# Substitutions in a minibinder against D,D-heptose 1,7-bisphosphate phosphatase

A lone arginine stands out among the glutamates, prolines and leucines of this site on D,D-heptose 1,7-bisphosphate phosphatase, our target, from an unclassified alphaproteobacterium. We follow a 70-residue minibinder through a series of substitutions, comparing each variant with the best so far, the working design. Nothing here is measured in a lab: every structure and every effect on binding is a computed prediction.

Target sequence, possibly one domain of the protein: MKLVLLDRDGVINVDRPDSVKSRDEFTLLPDVIPAIKLLNEASIPIAIVTNQAVVGRGELTRDGLEDIHDYFKDILKKKGAFIDKIYACTSTDSKNFHRKPNPGLLLDALDHFQVKPHEAILIGDALRDLEAASAIKCPRILVRTGKGNKTLEKGLPPAVLPITICNNLYEAVSHLLDEETC

Starting binder: QKLADVWVLDLNSPAFKELRRKYPDAFKAVVDGASLLGLAVKSIDGDYANVYLADGKVVKVPAKALRRLR

The predicted pose of the binder on its target:
Amino acid sequence: MKLVLLDRDGVINVDRPDSVKSRDEFTLLPDVIPAIKLLNEASIPIAIVTNQAVVGRGELTRDGLEDIHDYFKDILKKKGAFIDKIYACTSTDSKNFHRKPNPGLLLDALDHFQVKPHEAILIGDALRDLEAASAIKCPRILVRTGKGNKTLEKGLPPAVLPITICNNLYEAVSHLLDEETC
Amino acid sequence: QKLADVWVLDLNSPAFKELRRKYPDAFKAVVDGASLLGLAVKSIDGDYANVYLADGKVVKVPAKALRRLR
């Protein structure tokens, strides 16, 4: 595995129905820092691929989004962890190629890291994450944090199946790095 | 797109290990371990379920190895 692609909301931070609009509203899930450290120790790059339509709606500025992401990077740094890049789509337009379920953010990350889709894995909590990965034949894991249980409860289109289902990001990363199963 | 109910197969089960042995390309991206595999089920015929692989192929899995997630 040469690249891990992560959704932000519901995978990294507590999902909010009204979106995260400030650093005070950005709360890491408890398993996230240990999971990122495992990937850092394995020398696997991490790219975040996130829809942030809250910006396109005018409810958060681009500078406000950057402040939230600077806060996140600072938390990680203080714990000896890091991520490599963040890719965000701020559009509300479902036709925007970078807005998931369209694959544009994933393709940008793959191009930057010079990784083929089958050499990466996407970890997300929502159907749009699975669809974006499926569109480019990128492997994917559904986590049950955030919207994950509701995503499963609603059912999935056969085009995104089969998938691995994990309880959280740490479980997903732990299984991904299990050399005995590769 | 039409949504299907998600059925799950334990990745440590003998049924998954046999399925992966027979169809390694269909499961090359699946992470092994204690996690679950979500599948689309076409039908269940007594002791066996017909399940979809990637690319629409249909294969048999022992029905007792599956459970409905909800």
């Amino acid at each position: 595995m040469k690249l891990v692609l992560l959704d932000r909301d519901g995978v990294i931070n507590v999902d909010r129905p009204d979106s995260v609009k400030s650093r005070d509203e950005f709360t890491l899930l408890p398993d996230v820092i240990p999971a990122i450290k495992l990937l850092n120790e394995a020398s696997i790059p991490i790219a975040i691929v996130t829809n942030q339509a809250v910006v396109g709606r005018g409810e958060l500025t681009r500078d406000g989004l950057e402040d939230i992401h600077d806060y996140f990077k600072d938390i990680l740094k203080k714990k000896g962890a890091f991520i490599d890049k963040i890719y965000a789509c701020t559009s509300t337009d479902s036709k925007n190629f970078h807005r998931k379920p369209n694959p544009g953010l994933l393709l940008d990350a793959l191009d930057h890291f010079q990784v083929k889709p089958h050499e990466a894995i996407l970890i997300g909590d929502a159907l749009r994450d699975l669809e974006a990965a499926s569109a480019i034949k990128c492997p994917r894991i559904l986590v049950r944090t955030g919207k994950g249980n509701k995503t499963l409860e609603k059912g999935l289109p056969p085009a995104v199946l089969p998938i691995t289902i994990c309880n959280n990001l740490y479980e997903a990363v732990s299984h991904l790095l299990d050399e005995e199963t590769c | 797109q039409k949504l299907a109910d998600v059925w799950v197969l334990d990745l440590n089960s003998p049924a998954f290990k046999e399925l992966r042995r027979k169809y390694p390309d269909a499961f090359k991206a699946v992470v092994d371990g204690a996690s679950l595999l979500g599948l689309a089920v076409k039908s269940i015929d007594g002791d066996y379920a017909n399940v979809y692989l990637a690319d629409g192929k249909v294969v048999k899995v022992p029905a007792k190895a599956l459970r409905r997630l909800r």

At the outset, the binder's second strand pairs with a target strand, through backbone hydrogen bonds from binder L36 to target I165 and from binder G38 to target I163. Binder L3, A4 and V6 lie along the target stretch from L152 to P157, and binder V31 sits against the target helix bearing H175.

## Step 1: L36E

Adding L36E to the binder should make binding tighter. Leucine here offers only its backbone hydrogen bond to target I165. Glutamate keeps that bond and adds a salt bridge with target R144, the likely source of the gain, although several contacts shift elsewhere too. L36E enters the working design.

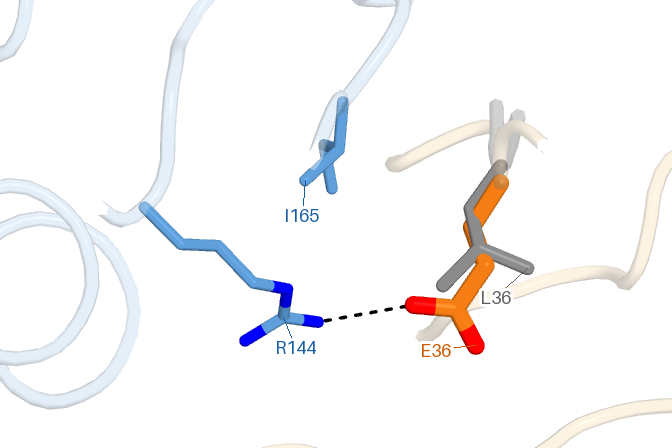
Binder substitution L36E with target R144 and I165, showing the old side chain in gray, the new one in orange and target residues in blue. The close-ups each come from a single predicted structure, whose polar contacts are dashed; the text counts only contacts that most of the models share.

## Step 2: A4V

Here's what A4V does to this binder: it raises predicted affinity. Both alanine and valine form a backbone hydrogen bond with target L156 and rest against target P158. Valine finds no new partner, but its branched side chain may cover the proline ring more fully. A4V is kept.

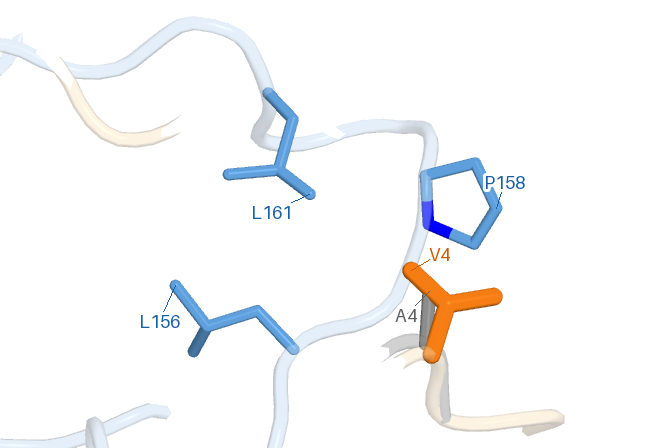
Binder substitution A4V with target L156, P158 and L161.

## Step 3: K2L

With K2L in place, predicted binding is about the same as for the working design. Lysine and leucine alike only graze target L156, P157 and P158, so a more hydrophobic side chain probably has little to bury itself against. K2 stays.

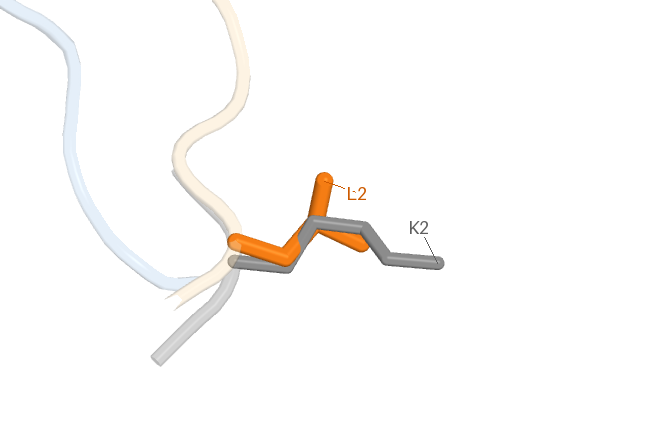
Binder substitution K2L, with no target residue close enough to draw.

## Step 4: A29F and G38E

If A29F and G38E were made, predicted binding would be severely compromised. The model cannot place this binder reliably, so there are no new contacts to read. Beforehand, binder A29 has no stable partner, while G38 hydrogen-bonds to the backbone of target I163. A glutamate might crowd the paired strands, but this step cannot separate the two substitutions. Both are dropped.

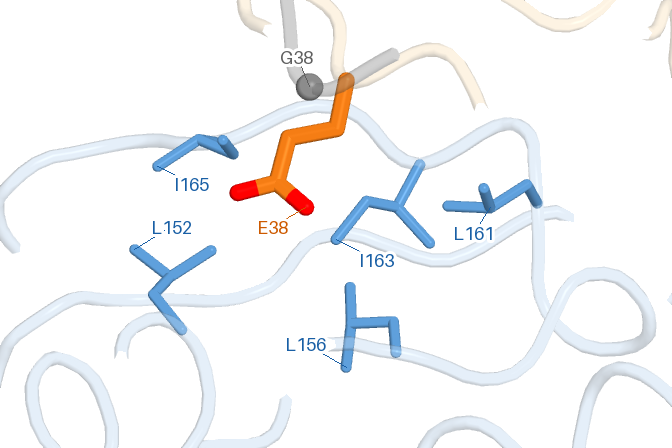
Binder substitution G38E with target L152, L156, L161, I163 and I165.

## Step 5: D32P and L69V

Adding D32P and L69V should strengthen binding. Binder position 32 only brushes target H175, whether it holds aspartate or proline. At position 69, leucine touches target L152, and valine touches both L152 and E153. Proline may stiffen its loop, or valine may sit more snugly, but neither can be credited alone. Both are carried forward.

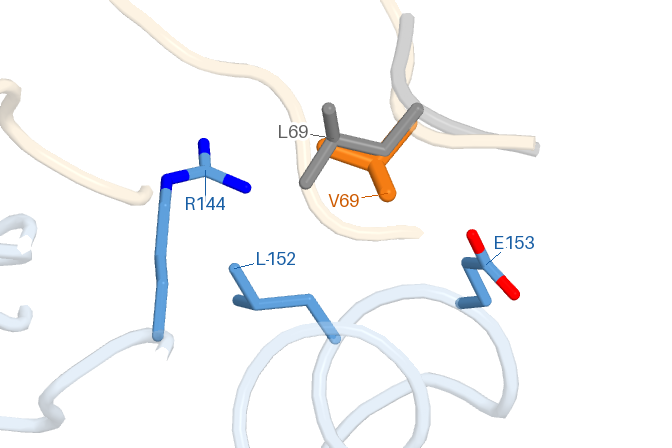
Binder substitution L69V with target R144, L152 and E153.

## Step 6: V31A and A40S

Here's what V31A and A40S do together: they leave predicted affinity essentially unchanged. Binder V31 leans on target E179, whereas alanine leans on H175 in the same helix, perhaps an even trade. Position 40 stays at the fringe of target L161, and binder L39 loses touch with target P162. The working design keeps V31 and A40.

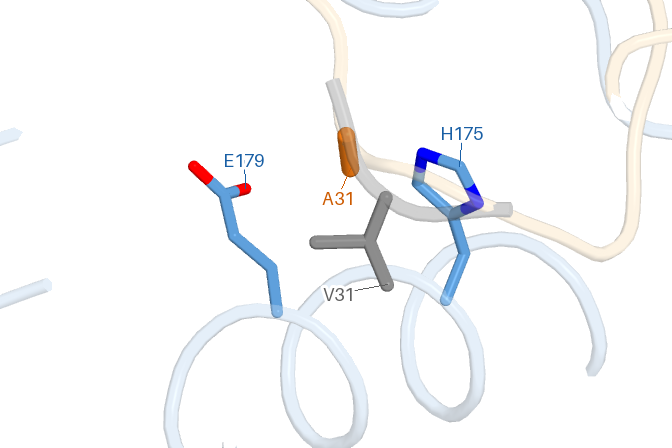
Binder substitution V31A with target H175 and E179, the old binder laid onto the new pose.

## Step 7: V6W

With V6W in place, predicted binding is much weaker than for the working design. Binder V6 nestles against target L152, G155 and L156, while the tryptophan variant has no trustworthy placement on the target. The patch is hydrophobic, but it probably lacks room for so large a ring system. V6 stays.

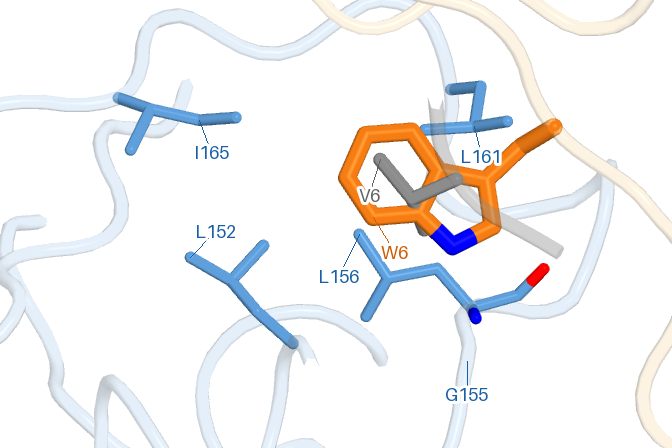
Binder substitution V6W with target L152, G155, L156, L161 and I165.

## Step 8: R70F

If R70F were made, modelled binding would probably suffer. Binder R70 makes only light contact with target E153 here, and phenylalanine lies against both N149 and E153. Binder V31 also gains contacts, while V69 loses E153. Extra contact is evidently not enough: a positive charge may suit this glutamate better than an aromatic ring does. R70 is retained.

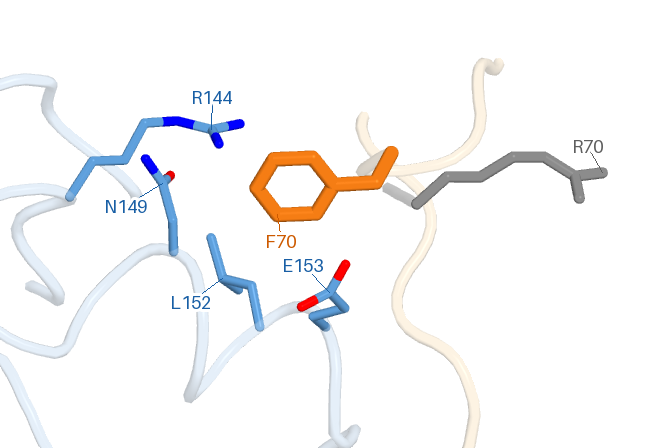
Binder substitution R70F with target R144, N149, L152 and E153, the old binder laid onto the new pose.

## Step 9: G38Y

Adding G38Y should make binding far weaker. Glycine supplies a backbone hydrogen bond to target I163, and with tyrosine the model finds no convincing arrangement of the complex. This matches the variant carrying G38E, and suggests that the strands pair too closely here to admit a sizeable side chain. G38 stays.

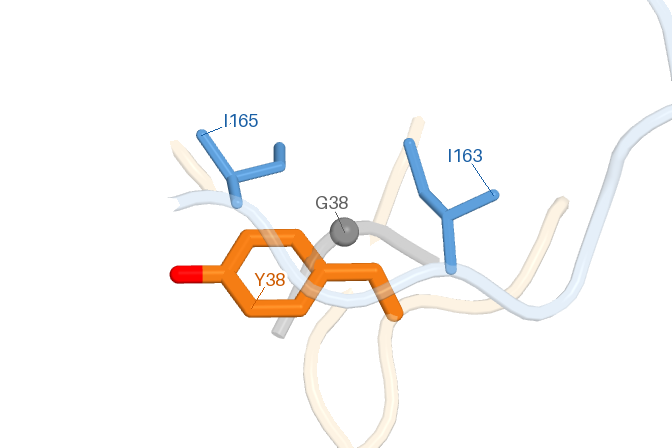
Binder substitution G38Y with target I163 and I165.

## Step 10: V8A

Here's what V8A does: it lowers predicted affinity. V8, on the binder's first strand, just reaches target I165, and alanine has no lasting target contact. Binder V69 also slips off target E153. So light a touch hardly explains the loss, and valine, which favors strands, may also support the binder's fold. V8 is kept.

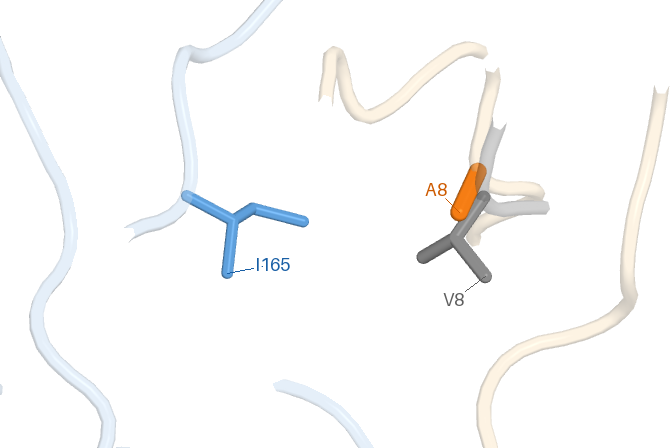
Binder substitution V8A with target I165.

## Step 11: A29R

With A29R in place, predicted binding is far stronger than for the working design. Alanine, in a binder loop, scarcely reaches target E179. Arginine lies along that glutamate and forms a salt bridge with it, so length and complementary charge together probably account for the gain. A29R joins the working design.

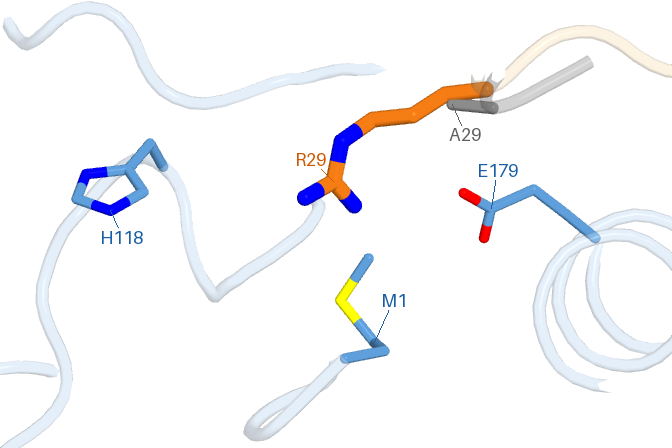
Binder substitution A29R with target M1, H118 and E179.

## Step 12: R29Y and S35D

If R29Y and S35D were made, predicted binding would be badly compromised. Tyrosine gives up the salt bridge with target E179 and settles against target P139, while binder V31 moves from E179 to L176. Binder S35 hydrogen-bonds to target E171, and aspartate instead brings a negative charge close to that glutamate. Either substitution could contribute, and neither is kept.

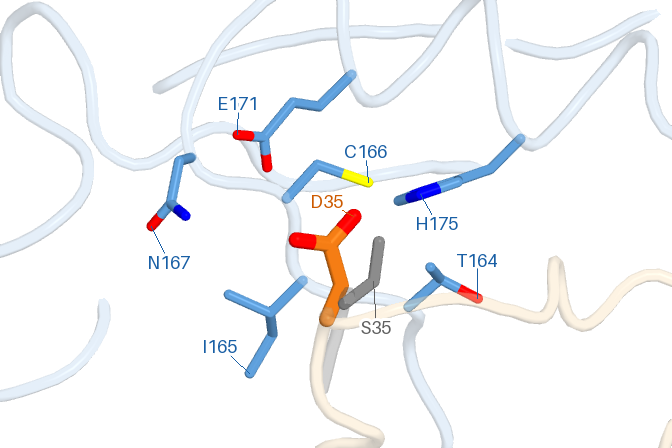
Binder substitution S35D with target T164, I165, C166, N167, E171 and H175.

## Step 13: Y52V

Adding Y52V should weaken binding. This position, on the binder's fourth strand, only skims target P162 with either side chain, so its own contacts do not explain the result. Binder V31 trades target E179 for L176, and binder A34 gains a hydrogen bond to target H175, hinting that the tyrosine helps shape the binder. Y52 stays.

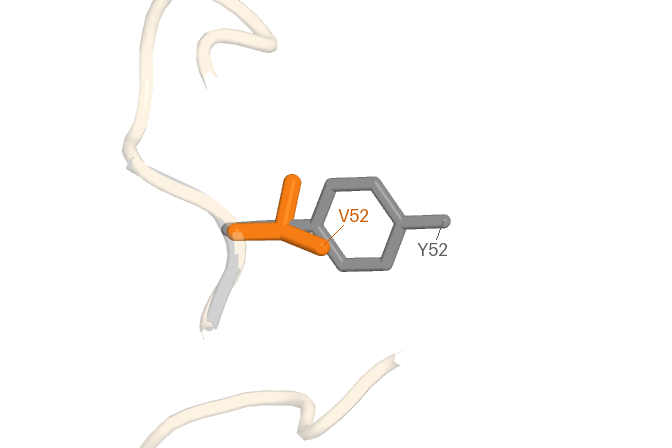
Binder substitution Y52V, with no target residue close enough to draw.

## Step 14: L37W and R70K

Here's what L37W and R70K do together: they sharply lower predicted affinity. Tryptophan rests on target P162 as leucine does, but binder L39 loses that proline and binder A54 meets it instead. In this comparison binder R70 lies against target E153 and hydrogen-bonds to its backbone, whereas lysine hardly reaches it. Added bulk, the lost bond or both may be responsible. The pair is discarded.

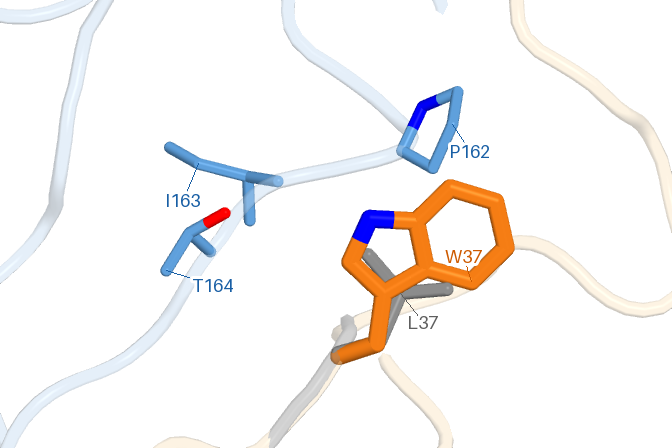
Binder substitution L37W with target P162, I163 and T164.

## Step 15: S35D

With S35D alone, predicted binding is weaker than for the working design. Aspartate touches target C166 and hydrogen-bonds to the backbone of N167, but it replaces serine's hydrogen bond to target E171 with a pairing of like charges. That repulsion probably outweighs the new contacts. The drop is smaller than in step 12, suggesting that R29Y adds a cost of its own there. S35 stays.

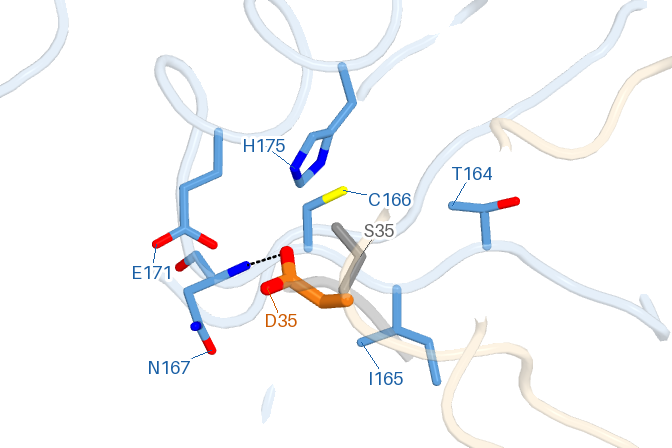
Binder substitution S35D with target T164, I165, C166, N167, E171 and H175.

## Step 16: Q1W and V8I

If Q1W and V8I were made, binding would be expected to weaken. Binder Q1 rests on target P157, which tryptophan only grazes. Isoleucine at position 8 remains marginal to target I165 and just reaches R144. Neither larger side chain gains a firm contact, though their separate effects are unknown. Both are dropped.

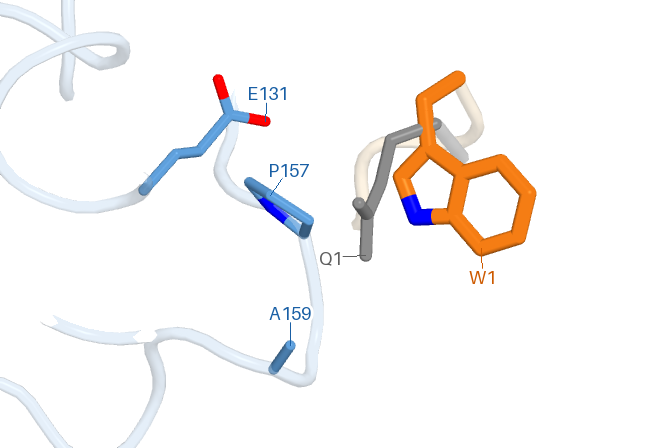
Binder substitution Q1W with target E131, P157 and A159.

## The resulting design

The best design overall is the one from step 11, carrying A4V, A29R, D32P, L36E and L69V. Its interface is modelled with confidence, and it is predicted to bind far better than the starting binder.

Final binder: QKLVDVWVLDLNSPAFKELRRKYPDAFKRVVPGASELGLAVKSIDGDYANVYLADGKVVKVPAKALRRVR

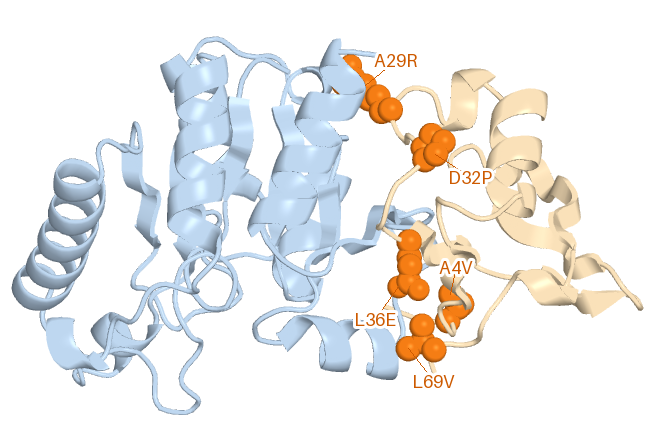
The whole final complex, with the target in pale blue, the binder in pale orange and the side chains that differ from the start as orange spheres.

## What this target wants from a binder

The predictions favor a strand paired with target I163 and I165 through the backbone of binder positions 38 and 36, with glycine at 38. Alongside it, binder L37 and L39 cover target P162. Modest hydrophobic side chains, binder L3, V4, V6 and V69, suit the target stretch from L152 to P158.

Around this core, the predictions favor complementary polar groups: arginine at binder position 29 for target E179, glutamate at 36 for target R144, serine at 35 for target E171, and arginine at 70 beside target E153. Binder V8 and Y52 seem worth keeping despite their slight contact, while positions 2, 31 and 40 appear to tolerate the substitutions tried.

The predictions disfavor bulky side chains at binder positions 6 and 38, a negative charge at 35, and an aromatic ring in place of either arginine, even when that ring finds new contacts.